# Editing a nanobody against HslJ

The target is heat shock protein HslJ from Sinobacterium: MKKILLAALIASTAACSQLNGVTDMMSSDSLVGKWDISSINNEAVNEDSKAYIEFGKDGKVHGNSSCNNFTGGFDIAKMGLDFGPIAGTRKLCDNAANLQETKLLQALPKVSDYGIEDGGLVLKDAEGNTLVKAQRQ

The starting nanobody, numbered sequentially along its chain, is: EVQLVESGGGLVQTGGSLRLSCTASGSISIFDAMGWYRQVPGTQYELVAGIEDDGSTQYEDSVKGRFTISRDNAKNTLYLQMNSLKPEDTGMYYCAGLNRAAAKMSWGQGTQVTVSS

Modelled complex:
Amino acid sequence: MKKILLAALIASTAACSQLNGVTDMMSSDSLVGKWDISSINNEAVNEDSKAYIEFGKDGKVHGNSSCNNFTGGFDIAKMGLDFGPIAGTRKLCDNAANLQETKLLQALPKVSDYGIEDGGLVLKDAEGNTLVKAQRQ
Amino acid sequence: EVQLVESGGGLVQTGGSLRLSCTASGSISIFDAMGWYRQVPGTQYELVAGIEDDGSTQYEDSVKGRFTISRDNAKNTLYLQMNSLKPEDTGMYYCAGLNRAAAKMSWGQGTQVTVSS
């Protein structure tokens, strides 16, 4: 093997930049960012919903259910998705917001996988059932 | 299924007081939060006062300092003490309980509060 070929492969640092670029694209993958929640358990969110979930590069997640704020951690090891404990405020809101929040906060701990298609996020349980759908903000 | 029944509504003069009670047919400890909602005909229900299972309370700004929510788990009863009543407090008052585990709100049938000027 020529030293130049080995350096060009590694240094295709252009290639390493390309590999880093590819790795960075995969590392900064399409999950990171803010997602407006559109459905929970295949039911559309309330008409005036402002519910969202935001995934940070630091492995922290935060959002709003339209009633309360919530925060937690997440892990995407092995290309799955697991949430850590979710904490948040616990105020009462109107009837529709209370029920939507409850459904969302019950759904998040069941999440074990995700998919992204055409700018849409789908959070799934271990059996592949859809728990949450969202759109990139 | 826990049923909620409100009582204590009625006609009262401006500046008067009422105490609403909400008695449950079973244990209210199943509710993570309970609240009093009011409705003016043709409008949505608005939260007036809420109480969490840890005793934390919240109040709509217009009633803060005049209304006090409390719950007695031993009696399976939620209360709303309403002081310094104003005509704008007129409405149908509903007791509600939120069971987060069941993703369900339980509602009473309401009690009318009418404040005359």

All structures and binding effects described here are inferred by computation, not observed in experiments.

## CDR3 and the target's helical surface

Step 1 gives the binder E52→D/A103→V, making a stronger predicted hit than the starting design. In CDR3, valine keeps alanine's contact with target T102 and also reaches target K103. In CDR2, the shorter aspartate gives up glutamate's salt bridge to target R90.

Elsewhere, binder R100 gains a salt bridge to target E101 and binder M105 meets target N98, while binder A101 loses its backbone hydrogen bond to target Q106. The added packing may outweigh the losses, though neither edit is tested alone. This variant becomes the parent, the design on which edits are made.

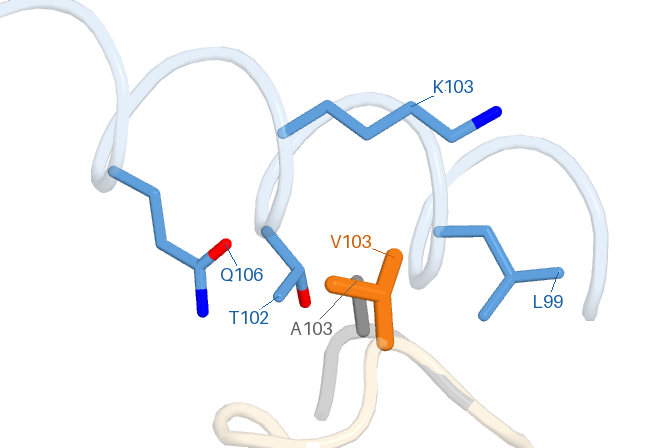
Binder edit A103→V beside target T102 and K103, with the old side chain gray, the new one orange and target residues blue. The close-ups each come from a single predicted structure, whose polar contacts are dashed; the text follows the consensus of the predictions, so the two can differ.

In step 2, once V103→T/K104→N is in the sequence, predicted affinity is lower. Threonine keeps valine's packing and adds a hydrogen bond to target Q106, as does the backbone of binder A101. Binder position 104 only grazes target L99 either way. These contacts do not explain the decline, and the parent stays.

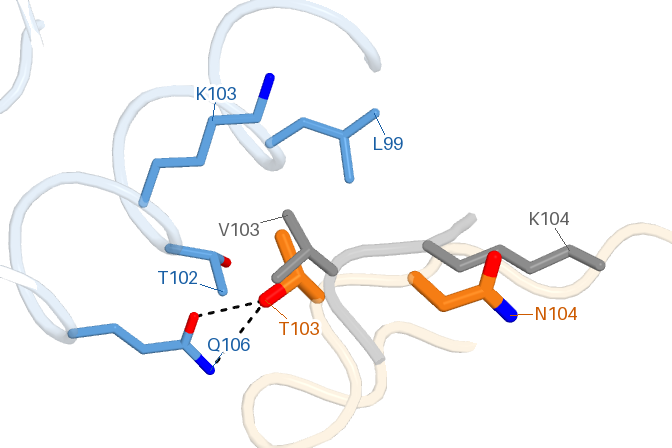
Binder edits V103→T/K104→N with target L99, T102, K103 and Q106.

Step 3, the Q58→D/V103→A variant, shows much poorer predicted binding. Binder Q58 lies against target K91 and L92 and hydrogen-bonds to the latter's backbone, whereas aspartate hardly reaches the lysine. Alanine gives up the packing on target T102 and K103, and binder D54 loses its salt bridge to target R90. Shortening both side chains probably loosens two patches at once.

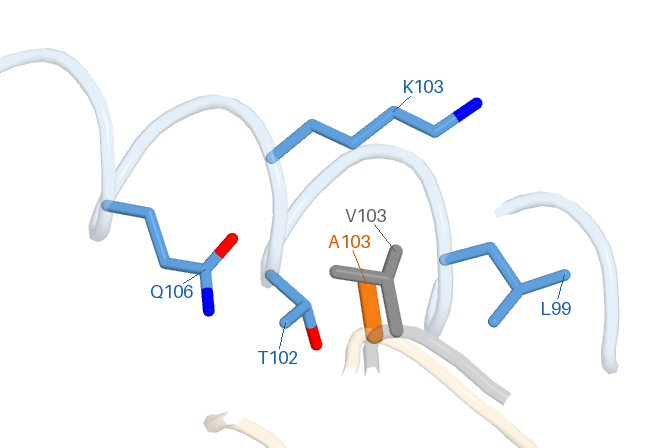
Binder edit V103→A with target L99, T102, K103 and Q106.

## Charges around target R90

With G35→T/D53→N in step 4, the modelled interaction is severely undermined. The variant cannot be placed reliably on the target, so its contacts are unknown. In the parent, binder D53 forms a salt bridge with target R90, which neutral asparagine cannot do. Threonine may also crowd the spot where binder G35 brushes target L92.

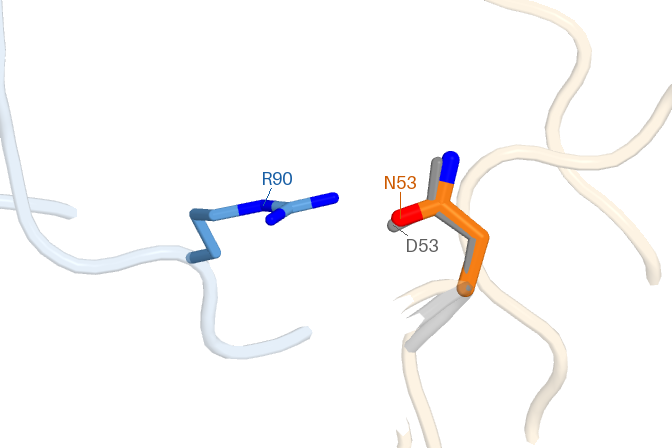
Binder edit D53→N near target R90, with the variant overlaid on the parent's pose.

With R100→K/A101→I in step 5, the binder is predicted to grip far worse, and no dependable pose emerges. Although close to the like-charged target R90, the parent's R100 pairs with target E101, rests on target T102 and bonds through its backbone to target Q106. Lysine keeps the charge but lacks arginine's broad, flat tip. That could matter, as could the bulk of isoleucine where binder A101 only skims target Q106.

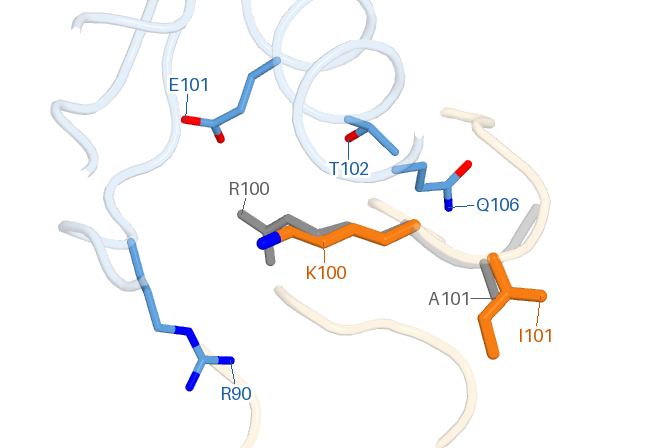
Binder edits R100→K/A101→I with target R90, E101, T102 and Q106.

The step 6 binder, carrying Q58→V/R100→L, is a far weaker predicted hit than the parent, and its placement is uncertain. Valine has no side-chain group to hydrogen-bond with the backbone of target L92, and leucine cannot form a salt bridge with target E101. Any relief from removing a positive charge near target R90 seems too small to compensate.

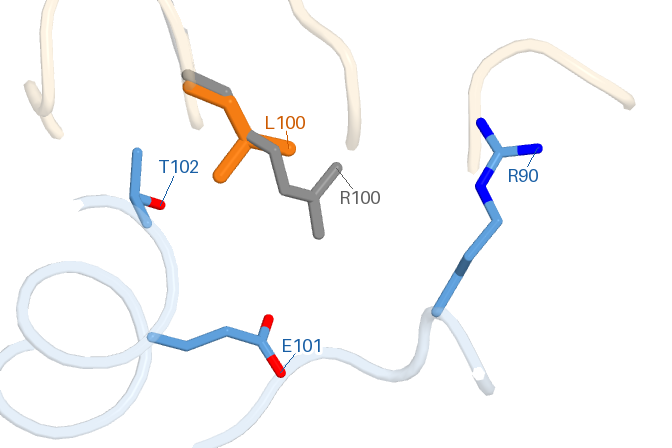
Binder edit R100→L superimposed on the parent's pose, with target R90, E101 and T102.

## The surface facing target L92

Once step 7 introduces D52→N/L98→P, expected affinity falls sharply, with no trustworthy pose to inspect. Binder D52 makes little contact with target R90, but binder L98 nestles against target L92 and N98. Proline would shrink that nonpolar surface and constrain the CDR3 backbone, a plausible cause alongside the charge lost from CDR2.

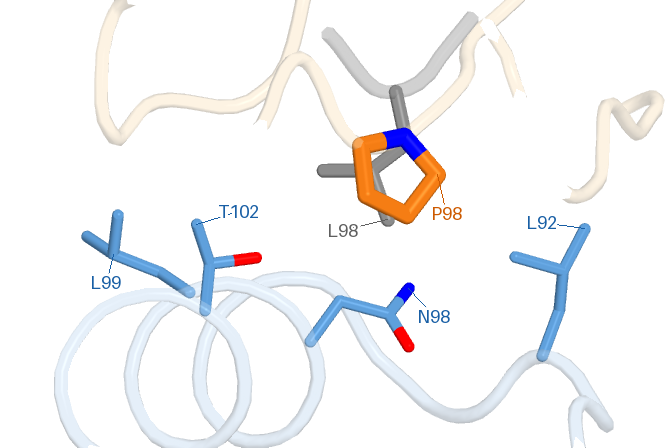
Binder edit L98→P with target L92, N98, L99 and T102.

The G35→V/L98→N variant of step 8 shows far poorer computed binding and no clear docking arrangement. Both positions face target L92 in the parent. Valine adds bulk where glycine has no side chain, while asparagine puts a polar amide in place of leucine. Either could spoil the fit around that nonpolar target residue.

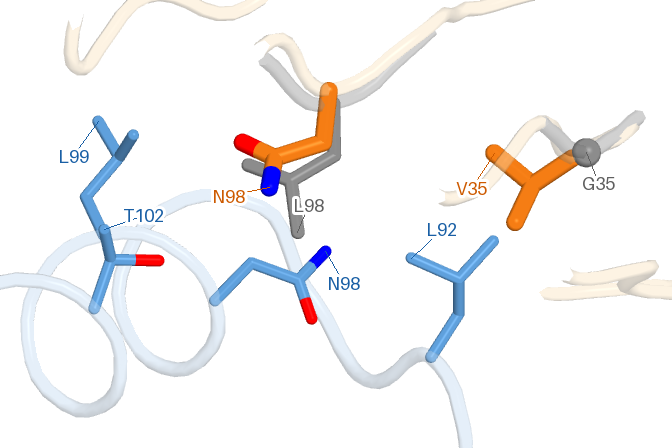
Binder edits G35→V/L98→N laid onto the parent's pose, with target L92, N98, L99 and T102.

In step 9, G35→N/D53→N greatly weakens the predicted interaction, leaving the pose unresolved. As in step 4, binder position 53 loses the charge that pairs with target R90, and position 35 grows beside target L92. Space there may be tight, but each replacement of this glycine comes with another potentially costly edit.

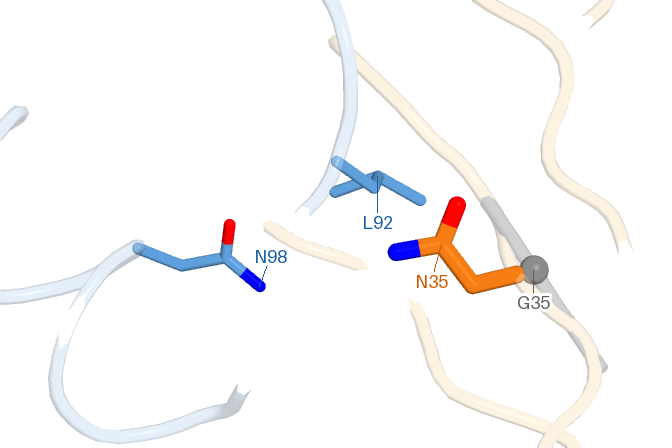
Binder edit G35→N near target L92 and N98, overlaid on the parent's pose.

With Q58→R/V103→I, the step 10 binder is expected to hold the target much less well. No reliable pose shows why. Arginine would bring a long, positive side chain near target K91, where glutamine packs in the parent. Isoleucine is only a little larger than valine, but may sit differently on target T102 and K103.

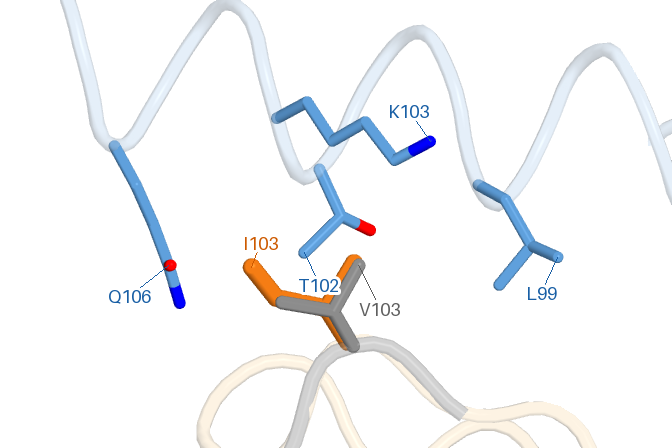
Binder edit V103→I with target L99, T102, K103 and Q106.

## CDR3 near target Q106

Step 11 gives the binder D52→L/R100→S, a much weaker predicted hit than the parent. Leucine gains packing against target R90. Serine keeps the backbone hydrogen bond to target Q106 but loses arginine's contacts with target E101 and T102, and binder L98 slips off target N98. The CDR3 losses appear to outweigh the new CDR2 contact.

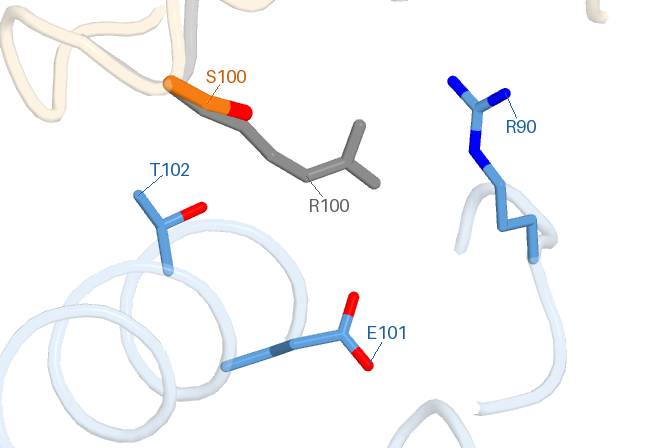
Binder edit R100→S with target R90, E101 and T102.

Once A101→N/K104→N is in place in step 12, computed affinity is far lower. Before and after, these binder positions only brush target Q106 and L99, respectively, so local contacts offer no explanation. Over in CDR2, binder D54 loses its salt bridge to target R90, which suggests an indirect effect. The step 1 design remains the parent.

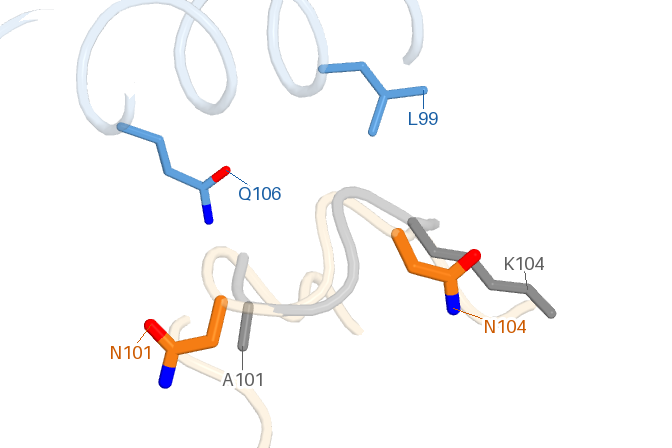
Binder edits A101→N/K104→N with target L99 and Q106.

## CDR2 and the target's loop

Step 13, the D52→W/Q58→N variant, shows better predicted binding. Where aspartate scarcely meets target R90, tryptophan lies against target R90 and K91 and hydrogen-bonds to the lysine's backbone. Its broad ring plausibly suits these long, positive side chains. Asparagine gives up glutamine's packing on target L92, but keeps the hydrogen bond to that residue's backbone and the contact with target K91.

Binder Y37 now presses against target L92 and binder D54 against target R90. Binder A33 and M105 lose their packing on target L92 and N98, respectively. The gain belongs to the pair of edits, and both carry forward into the new parent.

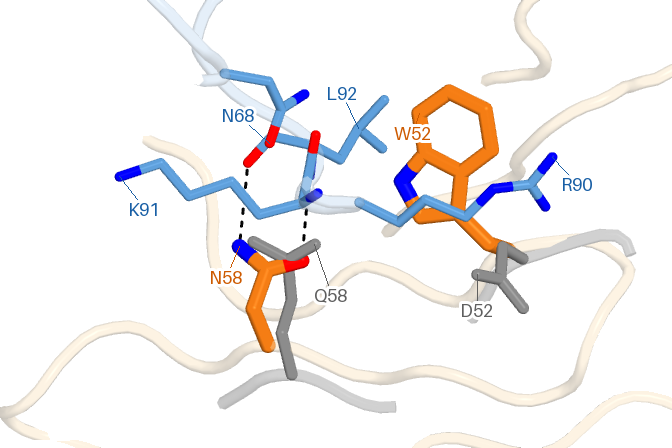
Binder edits D52→W/Q58→N with target N68, R90, K91 and L92.

Owing to A33→V/D54→A in step 14, the modelled interaction is badly undermined, and no convincing pose is found. Alanine cannot keep the salt bridge between binder D54 and target R90, a link also lost in steps 3 and 12. Valine adds bulk in CDR1 near target L92 and may contribute too.

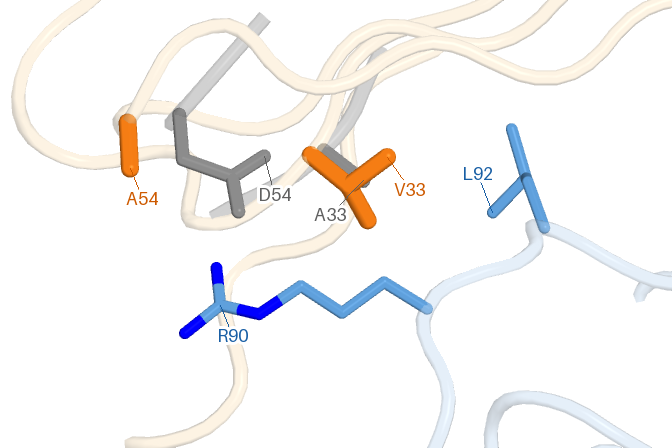
Binder edits A33→V/D54→A with target R90 and L92.

With D53→E/V103→F in step 15, the predicted grip is far worse. Glutamate keeps aspartate's charge yet loses the salt bridge to target R90, suggesting that length matters here. Phenylalanine retains the contacts with target T102 and K103 and adds target Q106, and binder R100 no longer sits close to target R90. However, binder W52 loses its hydrogen bond to the backbone of target K91, so a disturbed CDR2 may be the larger effect.

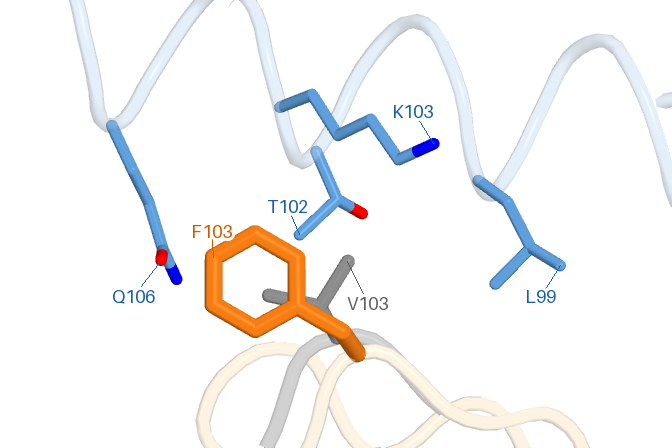
Binder edit V103→F with target L99, T102, K103 and Q106.

The step 16 binder, with S56→G/L98→R, is a far weaker predicted hit than the parent. Glycine drops serine's faint contact with target R90. Arginine still lies against target L92, and forms hydrogen bonds to target N98 and the backbone of target R90 and K91, plus a salt bridge to target E101. Binder A33 and L47 gain packing on target L92 and C93, respectively.

Meanwhile, binder W52 loses its hydrogen bond to target K91, and binder D54 loses both its packing and its salt bridge with target R90. The new bonds may not repay those losses and the cost of stripping water from arginine.

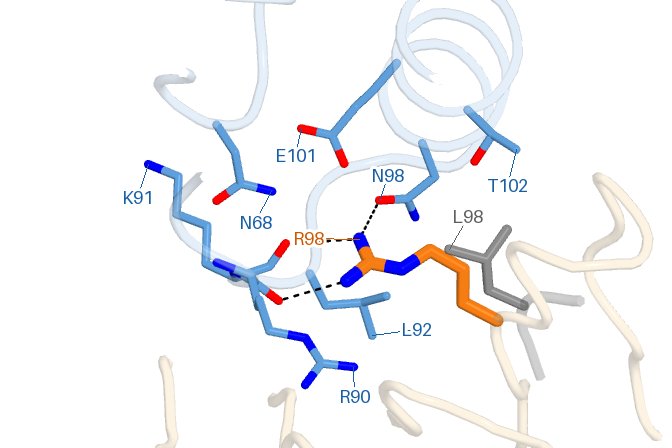
Binder edit L98→R with target R90, K91, L92, N98 and E101.

## The whole interface

The best design comes from step 13. It differs from the start by E52→W/Q58→N/A103→V and is predicted to bind far better.

Its sequence is: EVQLVESGGGLVQTGGSLRLSCTASGSISIFDAMGWYRQVPGTQYELVAGIWDDGSTNYEDSVKGRFTISRDNAKNTLYLQMNSLKPEDTGMYYCAGLNRAAVKMSWGQGTQVTVSS

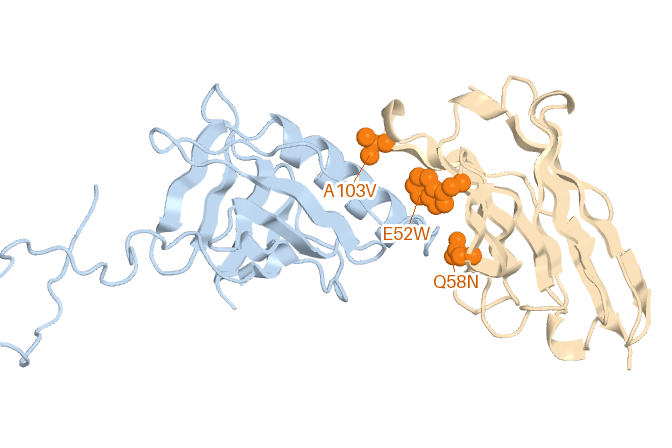
The whole final complex, with the target pale blue, the binder pale orange and side chains that differ from the start as orange spheres.

Along the target's R90 to L92 loop, the predictions favor a binder with tryptophan at 52, aspartates at 53 and 54 to pair with the arginine, and a neutral amide at 58 to bond with the backbone. Binder Y37, L47 and L98 give target L92 nonpolar surroundings, and the tyrosine also hydrogen-bonds to target N98 and the backbone of target C93.

On the helical surface, they favor binder R100 against target T102 and Q106, and a compact nonpolar V103 against target T102 and K103. Binder M105 and W107 add packing on target N95, though these two, like binder Y37 and L47, are never varied.

Because every edit comes paired with another, preferences at single positions remain inferences. With that caution, the predictions favor avoiding extra bulk at binder 33 and 35, proline or polar residues at 98, replacements for R100, and any edit that gains contacts at the expense of the aspartate salt bridges from 53 and 54 to target R90.